The starting design was an 88-residue helical minibinder that lay against a helical face of its target, a bAvd-like domain-containing protein from Cloacibacillus porcorum. All structures and outcomes described here come from a computational model and may not reflect real binding.

Target sequence: MVGKKSELTIITKAKELTDYIFVATESSPKKYRYTFTARLQNKSLEVVETLYAANDVYIGGGESSKRYERRLDLQHKALTDLKVIDYLSFVASERGCLLKRQYEHLSELISDCSNLLGAWINSDKKRFASRT

Starting design: MSFFDKLDKAAAEAERLEDAGEKKKALERLKSFYEEFAGSKSSEEKEEALVLLQLMIAGFAEEYGFDDEEAKRLARAADRYIEEHFRQ

Predicted structure:
């Protein structure tokens, strides 16, 4: 498989996380809508959007320092959102909004996303440092 | 009554107002509850419940397109708390 390597890795995994969140929250009790369900859904969509935005920032050529900082800011925002998703899904499982097994699966997907995103940040750091 | 029970009650009150079409009132009710809740005695349970309430207020304002500066500040405060206190 050749095309869309970066998209297939971190962006693909973030879409898998989003898909699972929507499935897992589909039958959640209505009383958890604002506490957990809507927030989990919205944050997961924001992660995907933020990763697309980060991927669209070109860090070669002139003025690449400002673009590198912008891309890094977006990557860190996605990391923060992943931590918020982890926190919410954990507490949701303790309050009966999600099943324990659902949180366990979410936790695995979130960890995969975080690891891939960390690797992406490190790769960008090395590439940018080699150009300066 | 635990802080999480109070949170569930606030969510239910906001939902009733929302169902009646009173979305701005629901947001203001959540913000009012936040001020009552924040003024109570400090504890670890309170701080955890406050984070969820902050996120609920932010999510509600965002979903219905309210440009609410307090909701934005609460969202940032909640994210900072999670970043500093929830494990890696």
């Amino acid at each position: 498989m050749v095309g869309k390597k970066s998209e297939l890795t971190i962006i693909t995994k973030a879409k898998e996380l989003t898909d699972y969140i929507f499935v897992a929250t589909e039958s959640s009790p209505k009383k958890y809508r604002y506490t957990f369900t809507a927030r989990l859904q919205n944050k997961s969509l924001e992660v995907v959007e933020t990763l697309y935005a980060a991927n669209d920032v070109y860090i070669g050529g002139g003025e690449s320092s400002k673009r590198y900082e912008r891309r890094l800011d977006l990557q860190h925002k996605a990391l923060t959102d992943l931590k918020v998703i982890d926190y919410l899904s954990f507490v949701a499982s303790e309050r009966g909004c999600l099943l324990k097994r659902q949180y366990e699966h979410l936790s695995e997907l979130i960890s995969d996303c975080s690891n891939l995103l960390g690797a992406w940040i490190n790769s960008d750091k090395k590439r940018f440092a080699s150009r300066t | 009554m635990s802080f999480f029970d109070k949170l569930d009650k606030a969510a239910a009150e906001a939902e009733r107002l929302e169902d009646a079409g009173e979305k701005k009132k629901a947001l203001e009710r959540l913000k009012s509850f936040y001020e009552e809740f924040a003024g109570s005695k400090s504890s670890e349970e309170k701080e955890e419940a406050l984070v969820l309430l902050q996120l609920m207020i932010a999510g509600f304002a965002e979903e219905y397109g309210f440009d609410d500066e307090e909701a934005k500040r609460l969202a940032r405060a909640a994210d900072r708390y999670i970043e500093e206190h929830f494990r890696q």

Binder helix 3 ran through the middle of the site, placing Leu52 against target Phe36, Tyr87 and Val91, and Leu55 against target Arg39 and Leu88. From helix 1, Phe4 touched target Arg95, while Glu15 and Asp19 formed salt bridges with target Lys30. Binder Ile82, in helix 4, and Phe86, in the loop beyond, packed around target Tyr87. Each variant was compared with the parent sequence, meaning the best design up to that point.

The first variant combined E15H, L52A and E63M and was predicted to bind more weakly. The model could not place it with confidence, so its contacts were unknown. The changes removed the acids that had paired with target Lys30 and Arg33 and cut a central leucine to a methyl group, any of which could have mattered.

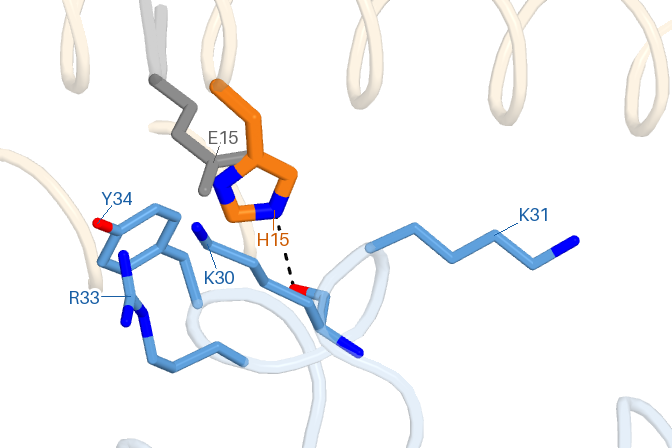
E15H beside target Lys30, Lys31, Arg33 and Tyr34, with the old side chain gray, the new one orange and target residues blue. In every panel, a dashed line is a polar contact in that particular model; only those that persist from model to model count as bonds in the text.

E48I with L52W also gave weaker predicted binding. In binder helix 3, Glu48 had only grazed target Tyr87, whereas Leu52 had been nested among Phe36, Tyr87 and Val91. Tryptophan may have been too large for that space, but no reliable pose emerged to show it.

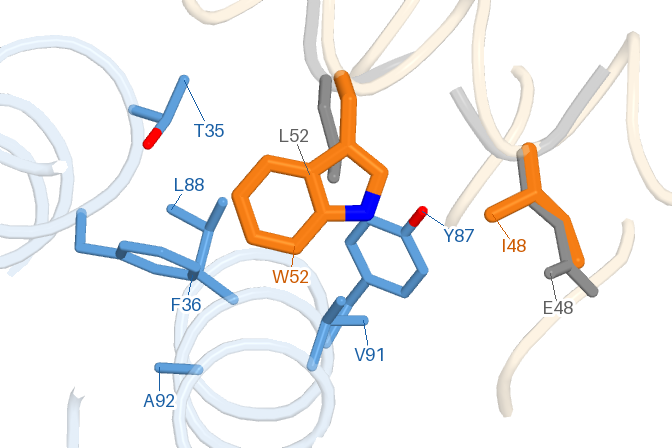
L52W and E48I near target Thr35, Phe36, Tyr87, Leu88, Val91 and Ala92.

A variant with E48D, L55Q and G59S, all in helix 3, was predicted to bind more weakly. Its placement was uncertain. Binder Glu48 and Gly59 had made little contact, so one plausible cost was putting a polar amide where Leu55 had packed against target Leu88 and Arg39.

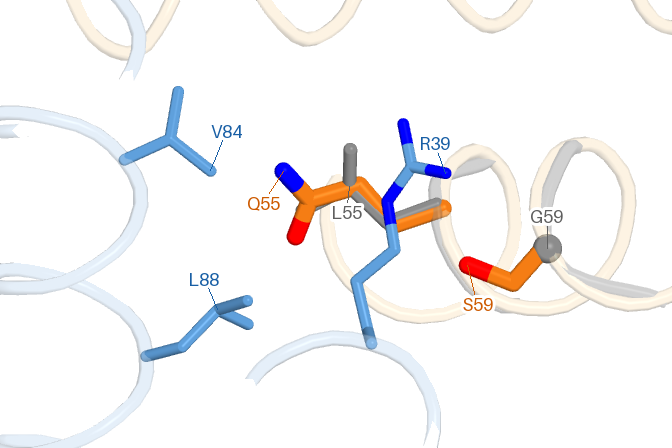
L55Q and G59S, laid onto the parent's pose, with target Arg39, Val84 and Leu88.

E15Q, L52Q and I82H together weakened predicted binding. Gln15 lacked the charge for a salt bridge with target Lys30, and the other changes put polar groups where aliphatic side chains had met target Tyr87. Burying polar atoms without partners is generally costly, although the model offered no dependable structure here.

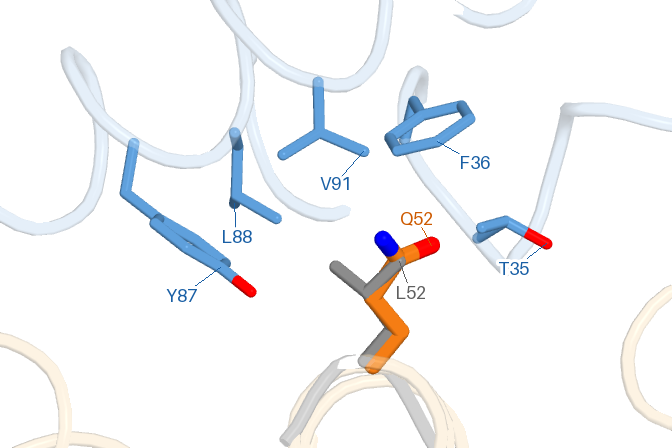
L52Q, laid onto the parent's pose, among target Thr35, Phe36, Tyr87, Leu88 and Val91.

Next came A12E, E15Y and E48H, and this variant was predicted to bind more tightly. In binder helix 1, Tyr15 packed on target Tyr34 instead of pairing with Lys30, and Glu12 reached Tyr34 where alanine had made no steady contact. His48 hydrogen-bonded to target Tyr87 and packed against it and Val91.

The whole binder also shifted. Its Phe4, Leu7 and Leu52 gained contacts with target Val91, Thr35 and Leu88, respectively, while Glu18 lost its bonds to target Arg33 and Tyr34, and Phe60 left Tyr34. Added packing seems to have outweighed the lost polar contacts, though no single change could be credited. All three were carried forward in the new parent sequence.

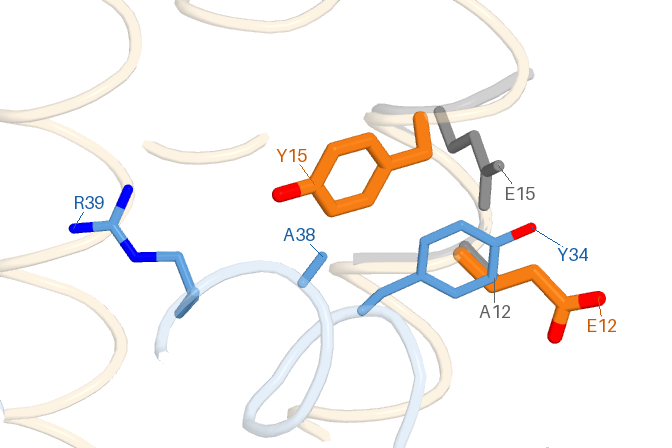
E15Y and A12E near target Tyr34, Ala38 and Arg39, with the old binder laid onto the new pose.

With E12D, I82Y and E83L, the binder was predicted to bind more weakly and had no well-defined pose. The changes shortened the side chain touching target Tyr34, enlarged one packed against target Tyr87, and removed the acid paired with target Lys83. Their effects could not be separated.

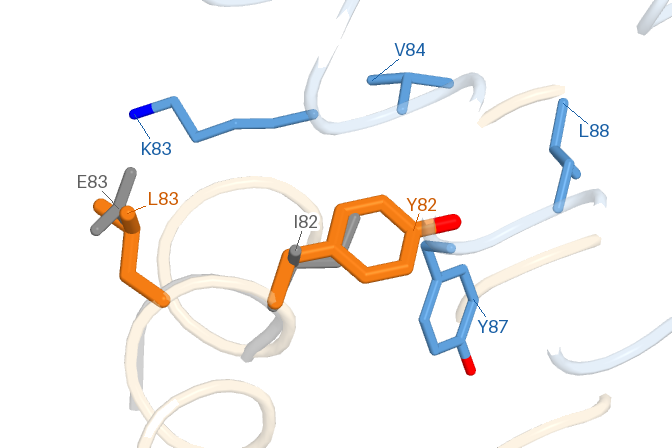
I82Y and E83L, laid onto the parent's pose, with target Lys83, Val84, Tyr87 and Leu88.

L50I alone left predicted binding about the same. Neither leucine nor its isomer made steady contact with the target from this helix 3 position, and the change was not retained.

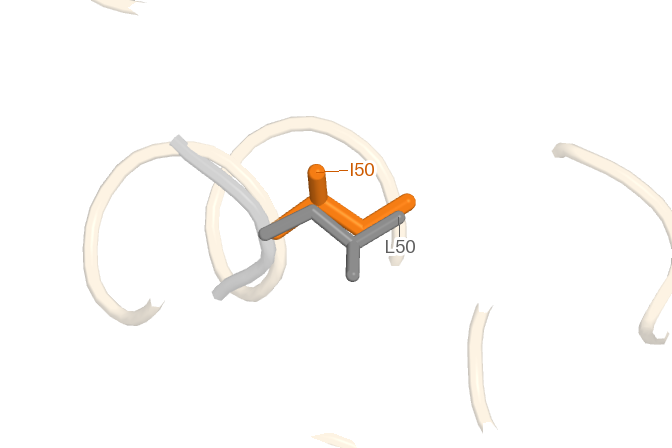
L50I, with no target residue close enough to be drawn.

The combination of F4Q, H48K and I82S was predicted to bind much more weakly. In the parent sequence, Phe4 had covered target Phe36, Val91 and Arg95, while His48 and Ile82 both touched target Tyr87. Replacing two rings and a branched hydrocarbon with flexible or small polar groups probably sacrificed packing, but the new arrangement could not be modelled confidently.

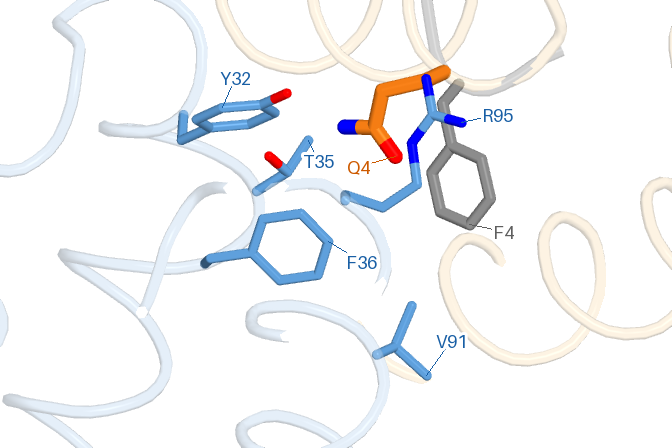
F4Q, laid onto the parent's pose, beside target Tyr32, Thr35, Phe36, Val91 and Arg95.

Pairing L52Q with E62R likewise made predicted binding far weaker, with no trustworthy pose. Binder Glu62 had only brushed target Lys77, although arginine would bring a like charge toward it. Leu52 had sat against target Phe36, Tyr87 and Leu88, a largely nonpolar setting that would be expected to suit glutamine poorly.

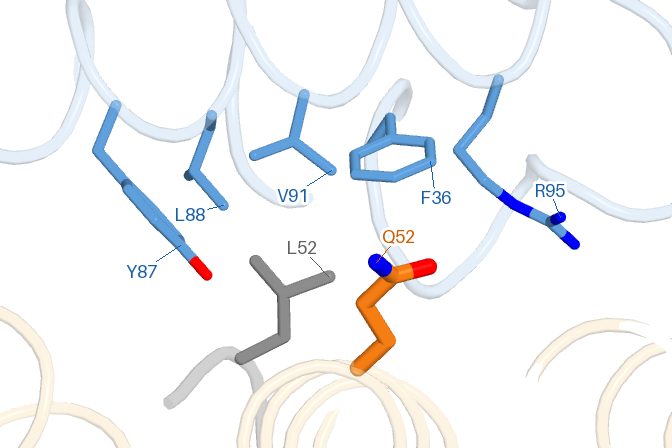
L52Q among target Phe36, Tyr87, Leu88, Val91 and Arg95.

M56E and F86R produced a variant predicted to bind much more weakly. Binder Met56 had lain at the fringe of target Tyr34 and Arg39, and Phe86 had packed on target Asp86, Tyr87 and Phe90. Both changes put charge in place of a hydrophobic group. Losing the ring may have hurt, but the pose was too uncertain to tell.

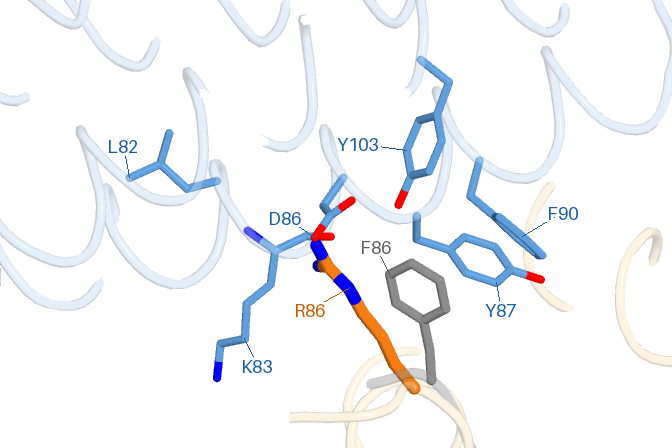
F86R, laid onto the parent's pose, with target Leu82, Lys83, Asp86, Tyr87, Phe90 and Tyr103.

The single change L52V was predicted to make the binder bind much more tightly. Leucine had contacted target Phe36, Tyr87 and Leu88, whereas valine packed against target Thr35 and Phe36. Valine is shorter by one carbon but still hydrophobic, so it may have let helix 3 settle more comfortably. That explanation was an inference, but the gain belonged to this change alone, and the variant became the parent sequence.

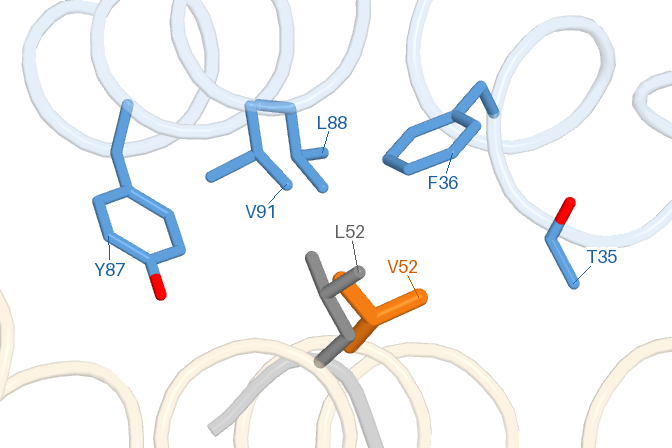
L52V among target Thr35, Phe36, Tyr87, Leu88 and Val91.

For F4L, E63D and F86W together, the prediction was much weaker binding. Binder Leu4 still touched target Arg95 but lost phenylalanine's contacts with Phe36 and Val91. Asp63 gained a hydrogen bond to target Asn42, and Trp86 kept the old packing while adding a hydrogen bond to target Asp86. The lost packing at position 4 was the most visible cost, and the new hydrogen bonds did not rescue the variant.

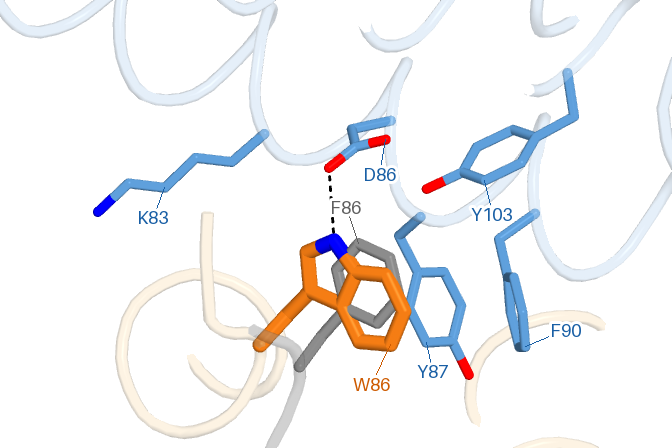
F86W beside target Lys83, Asp86, Tyr87, Phe90 and Tyr103.

A variant carrying K46V, E63L and Y81R was also predicted to bind far more weakly. Binder position 46 made no steady contact either way, and Leu63 lost glutamate's faint touch on target Arg39 and Asn42. Arg81 gave up tyrosine's packing on target Tyr87. Elsewhere, binder Val52 and Asp79 left target Thr35 and Thr80, respectively, suggesting a wider loosening that outweighed relief from the like-charge pairing of binder Glu62 with target Glu46.

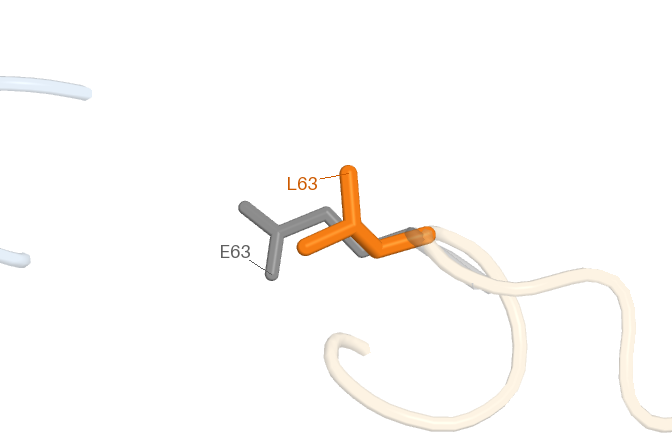
E63L, with the old binder laid onto the new pose and no target residue near enough to be drawn.

D8Y, made together with L50I, was predicted to bind more tightly. In helix 1, Asp8 had scarcely reached target Lys31 and Thr35, but the tyrosine ring packed against target Tyr32, Thr35 and Phe36. Binder Tyr15 also gained contact with target Lys30, and Glu63 formed a salt bridge with target Arg39. Ile50 again made no steady contact and had been neutral in an earlier parent, so Tyr8 was the likely source of the gain. Both changes passed into the parent sequence.

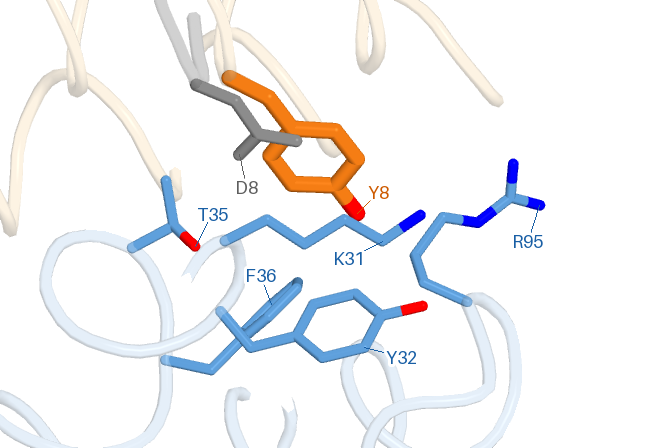
D8Y near target Lys31, Tyr32, Thr35, Phe36 and Arg95.

R16A with G59E weakened predicted binding. Binder position 16 had no steady target contact before or after. Where glycine had barely met target Arg39, Glu59 packed on Arg39 and Asn42, forming a salt bridge with the first and a hydrogen bond with the second. However, binder Glu63 lost its own bridge to Arg39. The acids may have competed for one partner, though these contacts did not fully explain the decline.

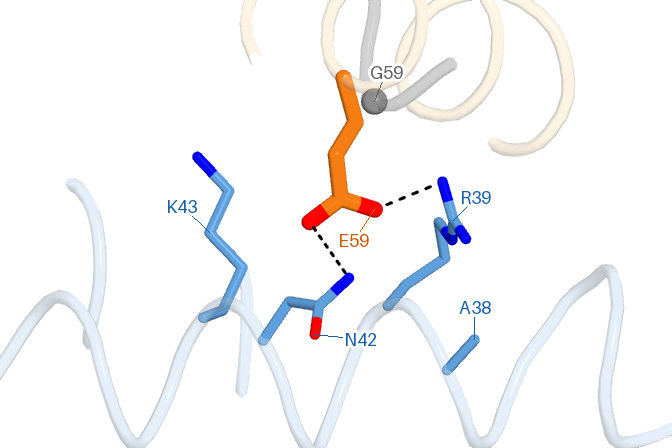
G59E beside target Ala38, Arg39, Asn42 and Lys43.

R87S, in the binder's terminal loop, made little difference to predicted binding. Arginine had formed a salt bridge with target Asp86 and hydrogen bonds to target Tyr103 and Ser107, and serine kept none of them. Such peripheral bonds may be worth little because water can satisfy the same groups. The parent sequence kept its arginine.

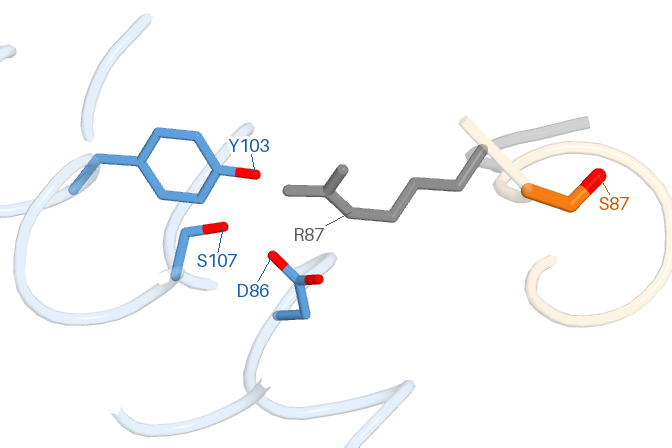
R87S near target Asp86, Tyr103 and Ser107.

The helix 1 changes F4D and A11D gave a variant predicted to bind much more weakly, which the model could not dock reliably. One aspartate replaced the ring lying on target Phe36, Val91 and Arg95, and the other an alanine just reaching target Tyr34 and Thr35. Stripping water from carboxylates beside these mostly uncharged residues would probably be expensive.

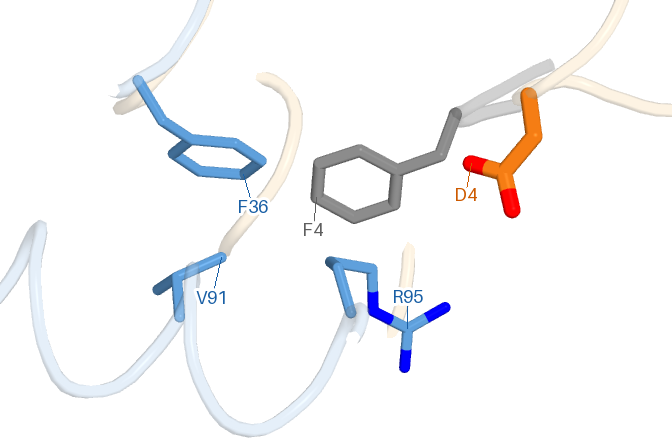
F4D, laid onto the parent's pose, with target Phe36, Val91 and Arg95.

Much weaker binding was also predicted for F4L, V52I and G59P. No convincing pose was found. Leucine had earlier covered less of the target than Phe4, isoleucine added bulk where Val52 met target Thr35 and Phe36, and proline could have distorted helix 3 near target Arg39. Any of these might have contributed.

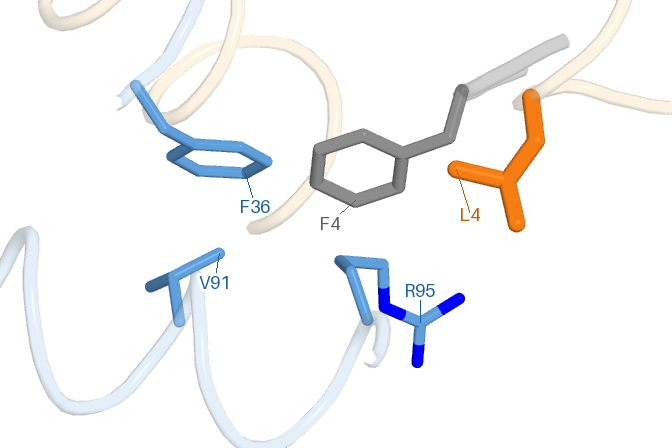
F4L, laid onto the parent's pose, with target Phe36, Val91 and Arg95.

The variant with A11V, E45Y and E83K was predicted to bind far more weakly. Binder Val11 packed on target Tyr34 and Thr35, which alanine had only skimmed, and position 45 stayed at the margin of target Arg95. Lys83 of the binder lost glutamate's packing and salt bridge with the target's own Lys83. The charge reversal was a plausible cause, but crowding by Val11 could not be excluded.

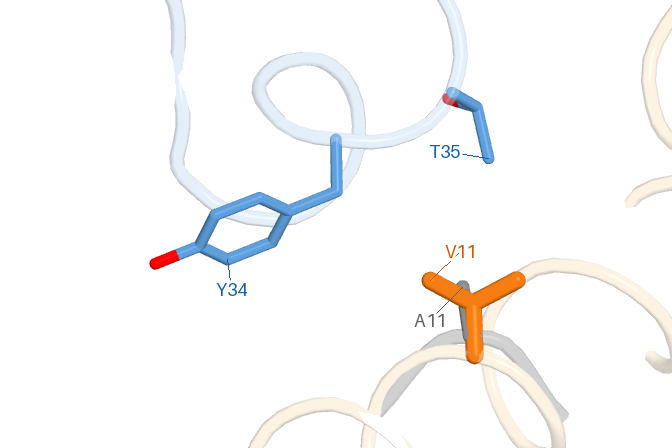
A11V beside target Tyr34 and Thr35.

The best design overall carried D8Y, A12E, E15Y, E48H, L50I and L52V. It had a confidently modelled interface and was predicted to bind much more tightly than the starting design.

Final design: MSFFDKLYKAAEEAYRLEDAGEKKKALERLKSFYEEFAGSKSSEEKEHAIVVLQLMIAGFAEEYGFDDEEAKRLARAADRYIEEHFRQ

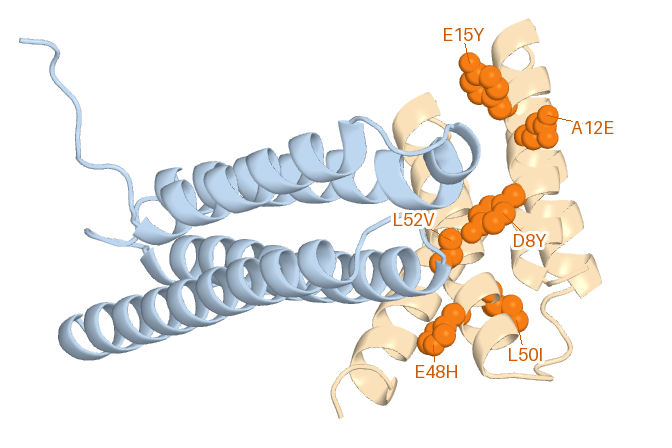
The whole final complex, with the target pale blue, the binder pale orange and side chains that differ from the start as orange spheres.

For this target, the predictions favored close packing on two neighboring patches, one around target Tyr32, Tyr34, Thr35 and Phe36, and the other around Tyr87, Leu88, Phe90 and Val91. The clearest preference was for a compact hydrophobic valine at binder position 52. Rings were favored around it: Phe4 against target Phe36 and Val91, Tyr8 against Tyr32 and Phe36, Tyr15 against Tyr34, and His48 hydrogen-bonded to Tyr87. Binder Leu55, Tyr81, Ile82 and Phe86 completed the packing, with acids at 63 and 83 facing target Arg39 and Lys83. Support for most of these came from combined changes and was less certain.

The predictions argued against giving up the ring at binder position 4, putting bulky or polar groups at 52, replacing the packing residues around target Tyr87 with polar ones, or placing a positive charge opposite target Lys83. They favored fit over extra polar bonds, since variants that added such bonds could still fare worse, and those of binder Arg87 appeared dispensable.